Engineer: The target is a HIT domain-containing protein from Pseudomonadota: MTKTCPFCDIASDRILTETDLTLTINDGFPVSPGHLLVIPKRHFASALDATDAEMAELWRALRQAAQRMQTERGPNGFNIGVNVGAAAGQTLMHLHWHLIPRYQGDQPDPRGGIRRIFPALADYWSPHR
The starting antibody Fv is: VH: EVKLEESGGGLVQPGGSLKLSCAASGFTYKFPRMSWVRQTPDKRLELVAATGSSSKFTYYPDSVKGRFTISRDRAKNTLYLQMSSLKSEDTAMYYCTRGDDGKVPGLAYWGQGTLVTVSA VL: DIVMTQSQKFMSTSVGDRVTVTCKASQNIDDELAWYQQKPGQSPKGLIYSATSRYSGVPDRFIGSGSGTDFTLTISNVQSGDLAEYFCQQSDEEPRTFGAGTKLELK

Here is the predicted structure of the unmutated complex.
């Protein structure tokens, strides 16, 4: 049954912004203050299956959300990403892009960023050993 | 096959009210942005109301704000435009429009229109 | 509001010609530009979205181009059925305004 997709019929009070093809909501399990999801309205799992129009609107929505976040919360940076496939940790099969605001000091050493999905290999800048 | 069918147009006196309906059928995506676009006798087009998948995101231009109300009945796949305090400049053909099955933006589908004439 | 200017109200052409309809936005709208065709006695019909992409069923002789503020619709090998009025519309911000239209006529 596909009727249980949490992103196919999002309650109005959860929707922060809407474009022709996309919705923006707060993440239900935020990892930082202001963690957002940008979601295509159409139900599909992989970013590789998005139309060119969908990708353009997803990126515009991500950019605009980041710009508003800068004004509202003043983050010092962002991680922007998507999990495609179960091997990459995708658990909900309706595509959703993460916008994760980053604040100075929120991690002792933020270097590596997205590379931290492989924690043993993330550090390429330490010269030695 | 996909269809948008408007109804409810007619002749009305200035200051009057009218409710337009647009029945949508044949579409698989149920939550597109929908809008009403009017074409005045000089052929100019104006979007006069729009609603997103959420009623939270409705839009009206200043020319009709406070006088027109867009709504939709998702169970019936029907879009409405409630018009009040009508003026002669509201005389136009009113088209119902909607997006595609979530894949492409813009006014992918247009109905045949319903004529509203505001005349004393 | 963003003003959409179609400077030519009428254009004369002949079957088989190439014709270019222009549309200028009063500010940068990236590629958020659509073109619509309206034949006499009919409702408008979508031709182009996102400045350059054709809606389904639109012949490839309809070519949209431009970005930013200056946009064109080029019709190659004009057919008698292309004699219609053409409107541009921006979707960058509300209100999503239309140009005044350009009517394509036979010489």
């Amino acid at each position: 049954m596909t009727k249980t997709c949490p992103f196919c019929d999002i309650a109005s009070d959860r929707i922060l912004t809407e474009t022709d093809l996309t919705l923006t909501i707060n993440d239900g399990f935020p990892v930082s203050p202001g963690h957002l999801l940008v979601i295509p309205k159409r139900h599909f799992a992989s970013a590789l299956d998005a139309t060119d129009a969908e990708m353009a609107e997803l990126w515009r929505a991500l950019r605009q959300a980041a710009q508003r976040m800068q004004t509202e919360r003043g983050p010092n940076g962002f991680n922007i990403g998507v999990n495609v496939g179960a091997a990459a940790g995708q658990t909900l099969m309706h595509l959703h892009w993460h916008l994760i605001p980053r604040y100075q000091g929120d991690q002792p050493d933020p270097r590596g960023g997205i590379r931290r999905i492989f924690p043993a290999l993330a550090d390429y800048w330490s010269p030695h050993r | 096959e996909v269809k948008l069918e408007e109804s409810g147009g007619g002749l009305v006196q200035p200051g009057g009210s009218l409710k337009l309906s647009c029945a949508a059928s044949g579409f698989t995506y149920k939550f597109p942005r929908m809008s009403w676009v009017r074409q005045t006798p000089d052929k100019r087009l104006e979007l006069v109301a729009a609603t997103g998948s959420s009623s939270k995101f409705t839009y009206y231009p200043d020319s009709v704000k406070g006088r027109f109300t867009i709504s939709r009945d998702r169970a019936k796949n029907t879009l409405y435009l409630q018009m009040s305090s009508l003026k002669s400049e509201d005389t136009a053909m009113y088209y119902c429009t909607r997006g595609d099955d979530g894949k492409v933006p813009g006014l992918a589908y247009w109905g045949q229109g319903t004529l509203v004439t505001v005349s004393a | 509001d963003i003003v959409m200017t179609q400077s030519q109200k009428f254009m004369s052409t002949s079957v088989g010609d190439r014709v270019t309809v222009t549309c200028k936005a009063s500010q940068n709208i990236d590629d958020e530009l659509a073109w619509y065709q309206q034949k006499p006695g009919q409702s408008p019909k979508g031709l182009i979205y996102s400045a350059t992409s054709r809606y389904s069923g639109v012949p490839d002789r309809f070519i949209g181009s431009g970005s930013g503020t200056d946009f064109t619709l080029t019709i190659s090998n004009v057919q008698s059925g292309d004699l219609a009025e053409y409107f541009c519309q921006q979707s960058d911000e509300e209100p999503r305004t239309f140009g005044a239209g350009t009517k394509l006529e036979l010489k």

Analyst: Every structure and binding effect here is a model's prediction, not a measurement.

Engineer: I number each chain sequentially, with H: for heavy, L: for light and no prefix for the target. Assume H:S54I, H:S55T and L:R96P are introduced. Is binding predicted to drop?

Analyst: Yes, it's predicted to drop sharply. Originally H:Ser54 hydrogen-bonds to Ser12, H:Ser55 grazes it, and L:Arg96 forms a salt bridge with Asp20. The variant has no reliable placement, perhaps because isoleucine and proline cannot make those polar links. The starting design stays.

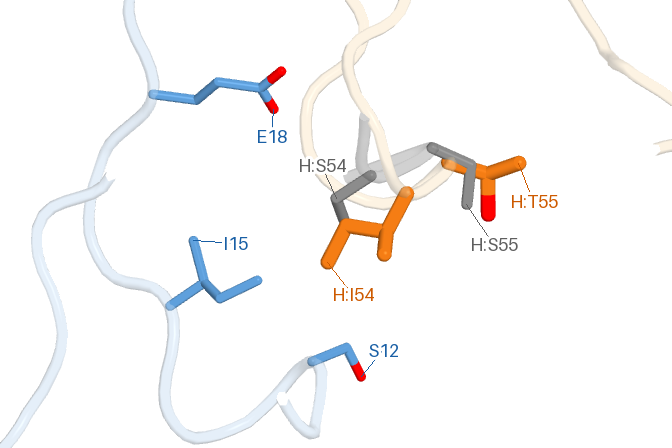
H:S54I and H:S55T near Ser12, Ile15 and Glu18, with old side chains gray, new ones orange and target residues blue. In every panel, a dashed line is a polar contact in that particular model; the text counts only contacts that most of the models share.

Engineer: Is complex formation favoured or disfavoured by H:F31Y, H:S54D, H:S55N and H:K103T?

Analyst: Strongly disfavoured in the prediction, with no clear pose. H:Phe31 normally rests against Asp9, while H:Lys103 lies against Arg42. Threonine may lack that reach, and H:Asp54 may be repelled by nearby Glu18.

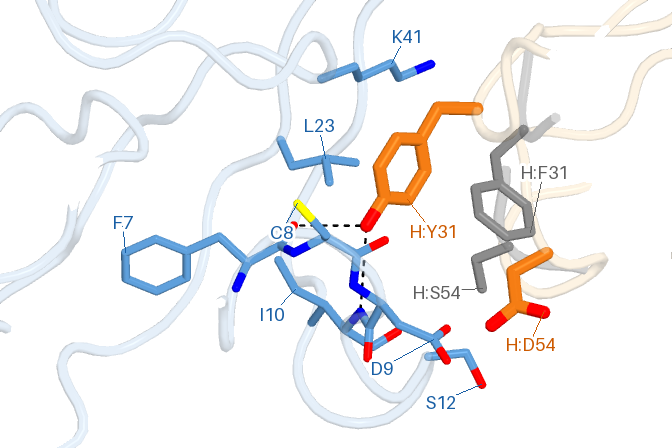
H:F31Y and H:S54D near Asp9, Ser12 and Lys41.

Engineer: How do H:R33K and H:F57M look for binding?

Analyst: Poor; predicted binding deteriorates. H:Lys33 gains a salt bridge to Asp20, which the arginine only brushes. But H:Phe57 covers Ile15 through Glu18, whereas methionine misses Glu18, and neighbouring H:Lys56 loses its hydrogen bond to the Ile15 backbone. A flat ring may seat this loop better.

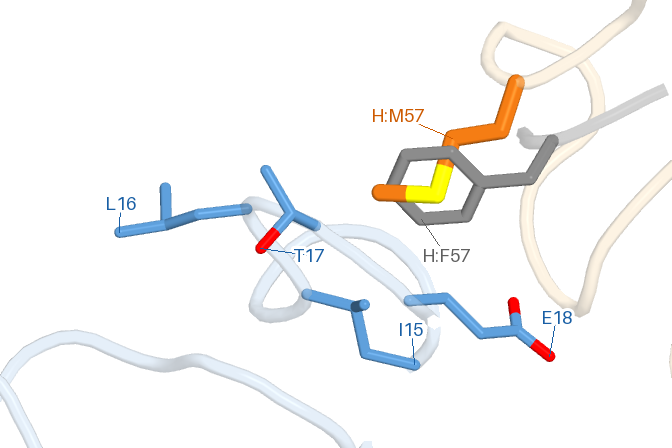
H:F57M beside Ile15, Leu16, Thr17 and Glu18.

Engineer: Would you expect H:S53W and H:K103E to destabilise the complex?

Analyst: Yes, severe destabilisation is predicted, and the binding geometry becomes uncertain. H:Ser53 hydrogen-bonds to Glu18 through both backbone and hydroxyl. Tryptophan removes the hydroxyl and may be too bulky, though H:K103E could also be responsible.

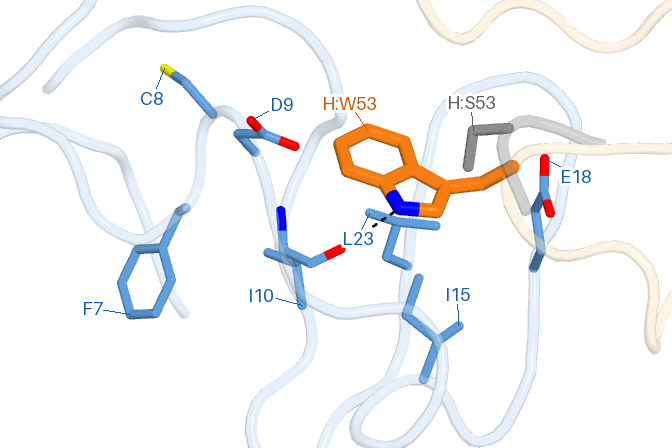
H:S53W near Ile10, Ile15 and Glu18.

Engineer: Is pairing H:F31Y with H:K103E harmful or helpful?

Analyst: Very harmful, as modelled, leaving no dependable pose. Tyrosine merely adds a hydroxyl to the ring touching Asp9, and glutamate might seem suited to Arg42, so the old contacts don't explain it.

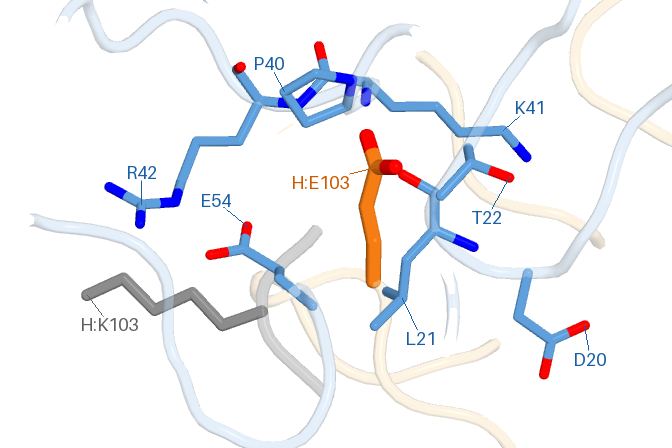
H:K103E overlaid on the earlier pose, near Lys41, Arg42 and Glu54.

Engineer: What do H:S53F, H:S54G and L:R96A do to affinity?

Analyst: They greatly reduce predicted affinity, and no convincing complex emerges. This step removes the side chains that bond to Glu18, Ser12 and Asp20, and any of those losses could matter.

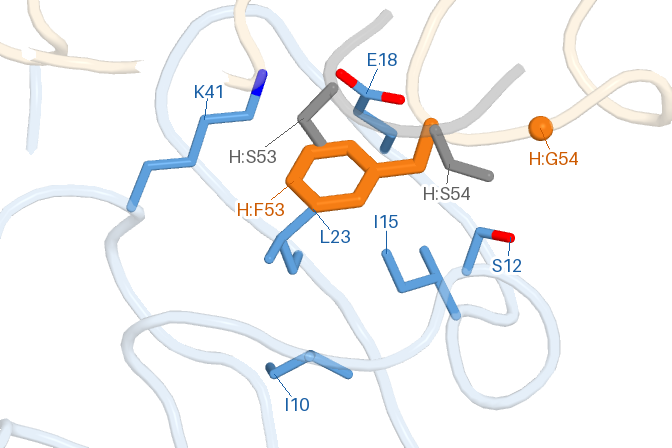
H:S53F and H:S54G near Ser12, Ile15 and Glu18.

Engineer: Assume H:R33D, H:K56N, H:F57Y and H:G102K go in. Is binding predicted to drop?

Analyst: Yes, a steep drop is predicted, with the pose unresolved. The swaps put an acid near Asp20 and a base near Arg42, so repulsion is plausible. Asparagine may also be too short to replace H:Lys56 at the Ile15 backbone.

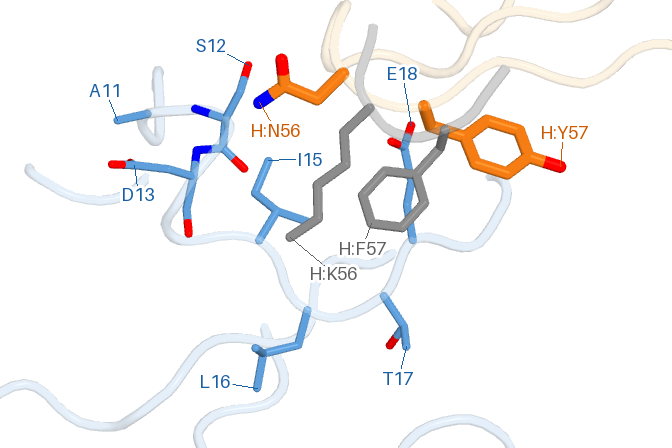
H:F57Y and H:K56N overlaid on the earlier pose, near Ser12 and Ile15 through Glu18.

Engineer: Do H:Y29R, L:D30N, L:E32I and L:R96K favour or disfavour complex formation?

Analyst: They're predicted to disfavour it. L:Lys96 keeps the Asp20 salt bridge, but L:Ile32 gives up glutamate's bridge to Arg60, and L:Asn30 loses a faint contact with Arg63. H:Arg29 only skims Lys41, where tyrosine packs. Leaving the helix around Arg60 less engaged probably contributes.

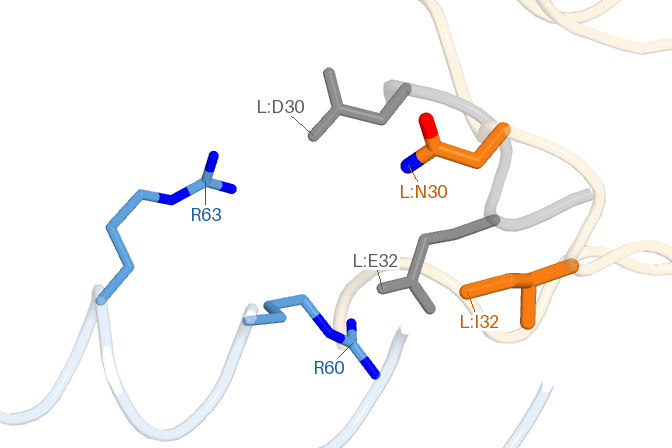
L:E32I and L:D30N near Arg60 and Arg63.

Engineer: How do H:Y29D and H:K56Y look?

Analyst: Very poor; modelled binding deteriorates badly, without a trustworthy pose. The swaps remove the ring against Lys41 and the amine bonding to the Ile15 backbone, a role that rigid tyrosine may struggle to fill.

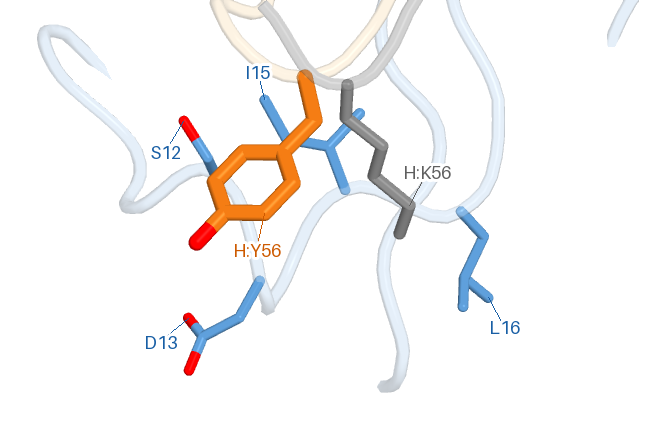
H:K56Y overlaid on the earlier pose, near Ser12, Asp13 and Ile15.

Engineer: Would you expect H:G52Y and H:V104T to destabilise the complex?

Analyst: No, it's predicted to be stabilised. H:Gly52 hardly reaches Glu18, whereas tyrosine lies against Glu18 and Thr19, and H:Ser54 gains contact with Ile15. H:Thr104 grazes Leu21 just as valine does. Filling space beside Glu18 is a plausible cause, though neither swap is tested alone. Both carry forward in what is now the best design so far.

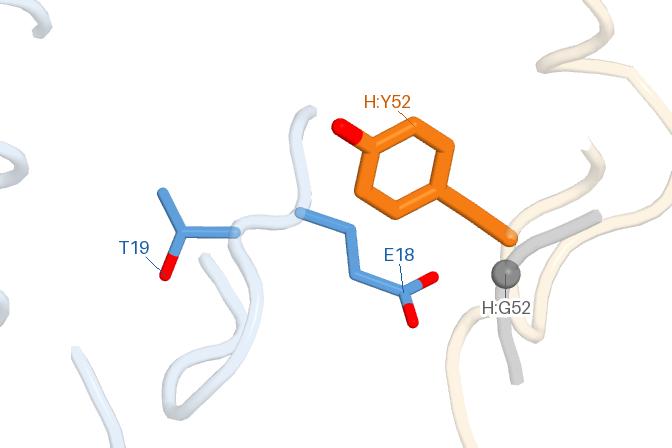
H:G52Y beside Glu18 and Thr19.

Engineer: Is adding H:Y29R and H:S54Y harmful or helpful?

Analyst: Predicted to be very harmful, with no settled pose. H:Ser54 sits against Ser12 and Ile15 while its backbone bonds to Glu18, so tyrosine may crowd the loop. The H:Tyr29 ring on Lys41 also goes. Neither swap is kept.

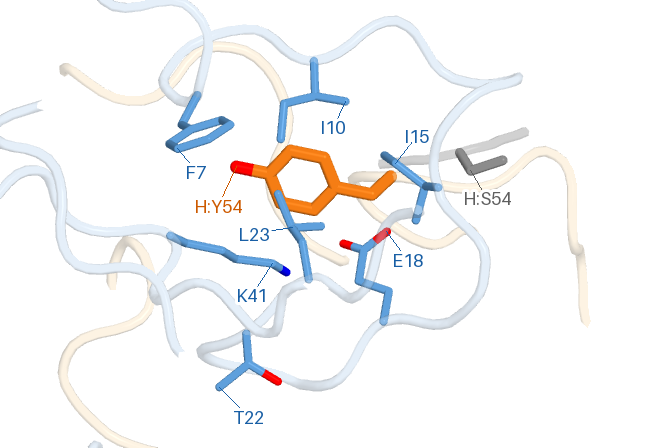
H:S54Y overlaid on the earlier pose, near Ile10, Ile15 and Glu18.

Engineer: What do H:Y52S, H:G102N, L:E32Y and L:D92W do to affinity?

Analyst: They raise predicted affinity. H:Ser52 trades tyrosine's Thr19 contact for a hydrogen bond to Glu18, and H:Ser54 adds another, which suits a carboxylate. H:Asn102 rests against Lys41 and Arg42, where glycine offers little.

The light chain gives up its salt bridges to Arg60. Instead, L:Tyr32 covers Glu57 and Arg60 and bonds to the Ala56 backbone, while L:Trp92 meets Arg60 with packing and a backbone hydrogen bond. Broad rings can suit long charged side chains. H:Tyr29 and H:Phe31 lose their packing, and no single swap can take credit. This becomes the best design so far.

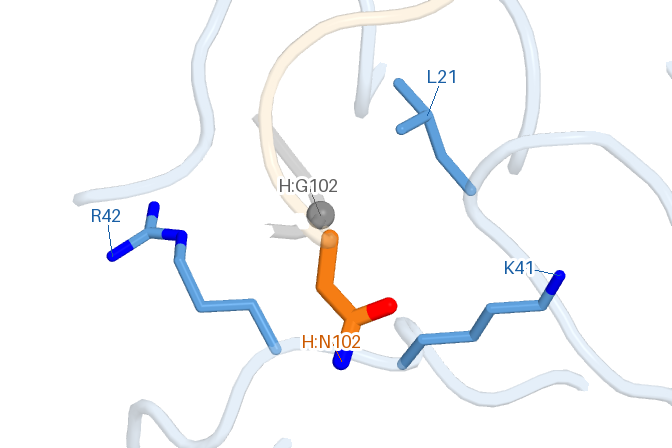
H:G102N beside Leu21, Lys41 and Arg42.

Engineer: Assume H:F57L, H:N102Y, H:T104E and H:G106T are introduced. Is binding predicted to drop?

Analyst: Yes, it's predicted to fall a long way, and the antibody cannot be placed reliably. Leucine removes the ring over Ile15, Thr17 and Glu18. Added bulk may also disturb the loop where H:Asn102 meets Arg42 and the H:Gly106 backbone bonds to Asp20.

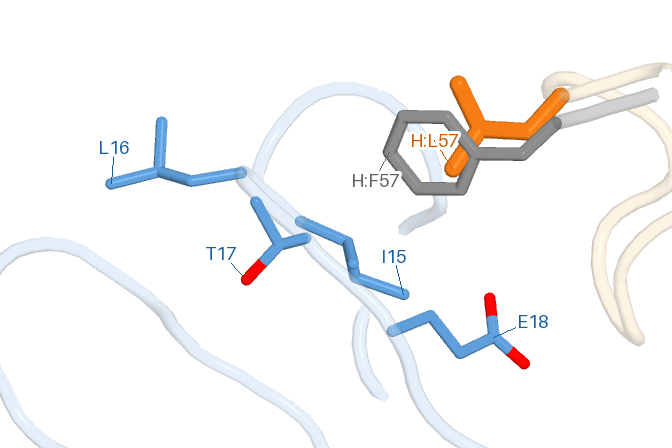
H:F57L overlaid on the earlier pose, beside Ile15 through Glu18.

Engineer: Is complex formation favoured or disfavoured by H:S52G, H:G99N, H:N102G and L:W92D?

Analyst: Disfavoured, by prediction. H:Asn99 gains a bond to the Asp20 backbone, and L:Asp92 regains its Arg60 salt bridge. However, the hydroxyl bonds from H:Ser52 and H:Ser54 to Glu18 disappear, as does the packing by H:Asn102 and L:Trp92. Those losses seem to outweigh the gains, and the swaps are dropped.

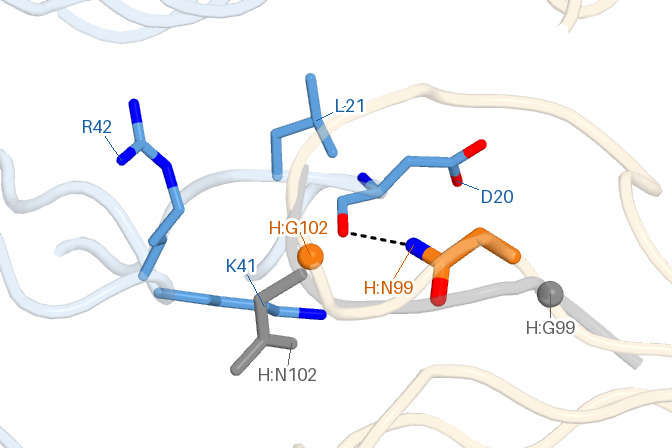
H:N102G and H:G99N near Asp20, Lys41 and Arg42.

Engineer: How do H:S53G, L:Y55Q and L:E93D look for binding?

Analyst: Poor; computed binding weakens. H:Gly53 keeps the backbone bond to Glu18 but loses serine's side-chain bonds to Glu18 and Lys41. Neither light-chain position steadily touches the target, before or after. H:Phe57 loses contact with Ile15, and H:Lys103 with Arg42, suggesting a looser fit. The best design so far is unchanged.

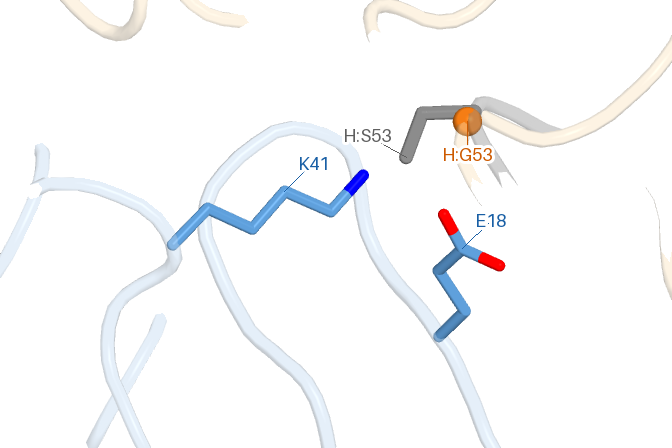
H:S53G beside Glu18 and Lys41.

Engineer: Would you expect H:S53G, H:G99P and L:Y55Q to destabilise the complex?

Analyst: No, the complex is predicted to be more stable, and all three swaps stay. Contacts don't explain it: H:Gly53 again keeps only its backbone bond, H:Gly106 loses its bond to Asp20, and neither H:Pro99 nor L:Gln55 makes lasting contact. Proline might stiffen its loop in a useful shape, but this step differs from the previous one both by adding H:G99P and by omitting L:E93D.

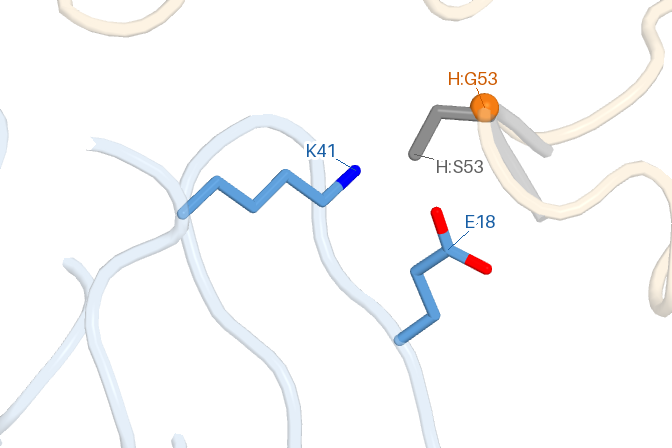
H:S53G with target residues Glu18 and Lys41.

Engineer: Are L:S91Q and L:R96H harmful or helpful?

Analyst: Very harmful in the prediction, with no credible pose, so neither is kept. L:Ser91 has no steady contact, but L:Arg96 pairs with Asp20. Histidine, shorter and mostly neutral, probably cannot sustain that bridge.

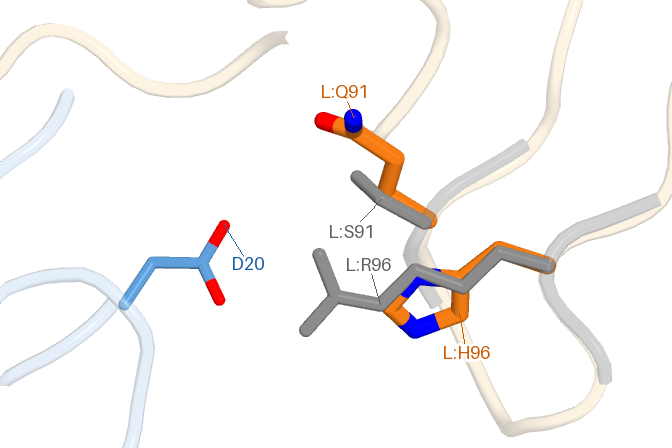
L:R96H and L:S91Q overlaid on the earlier pose, near Asp20.

Engineer: Which design is best overall?

Analyst: The one carrying H:G52S, H:S53G, H:G99P, H:G102N, H:V104T, L:E32Y, L:Y55Q and L:D92W. It has a confidently modelled interface and is predicted to bind far better than the start: VH: EVKLEESGGGLVQPGGSLKLSCAASGFTYKFPRMSWVRQTPDKRLELVAATSGSSKFTYYPDSVKGRFTISRDRAKNTLYLQMSSLKSEDTAMYYCTRPDDNKTPGLAYWGQGTLVTVSA VL: DIVMTQSQKFMSTSVGDRVTVTCKASQNIDDYLAWYQQKPGQSPKGLIYSATSRQSGVPDRFIGSGSGTDFTLTISNVQSGDLAEYFCQQSWEEPRTFGAGTKLELK

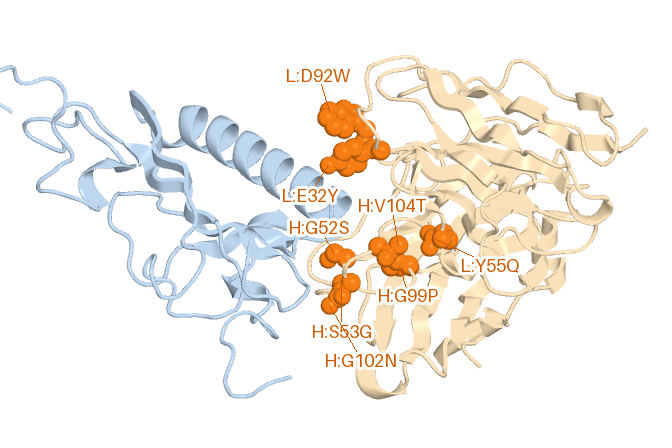
The final complex, with the target pale blue, the binder pale orange and side chains that differ from the start as orange spheres.

Engineer: What does this target want from a binder?

Analyst: The predictions favour small residues hydrogen-bonding to Glu18: H:Ser52, H:Ser54 and the backbone of H:Gly53. Beside them, they favour the long H:Lys56 reaching the Ser12 and Ile15 backbones, and the H:Phe57 ring over Ile15, Thr17 and Glu18. Asp20 appears to need a positive partner, supplied by L:Arg96. H:Asn102 and H:Lys103 lie against Arg42, while H:Pro105 and the aromatic L:Tyr32 and L:Trp92 cover the helix at Ala53, Glu57 and Arg60.

The predictions argue against bulky residues at H:53 or H:54, and against replacing H:Lys56, H:Phe57, H:Lys103 or L:Arg96. An extra salt bridge does not guarantee a predicted gain. Since every step combines swaps, each preference remains an inference.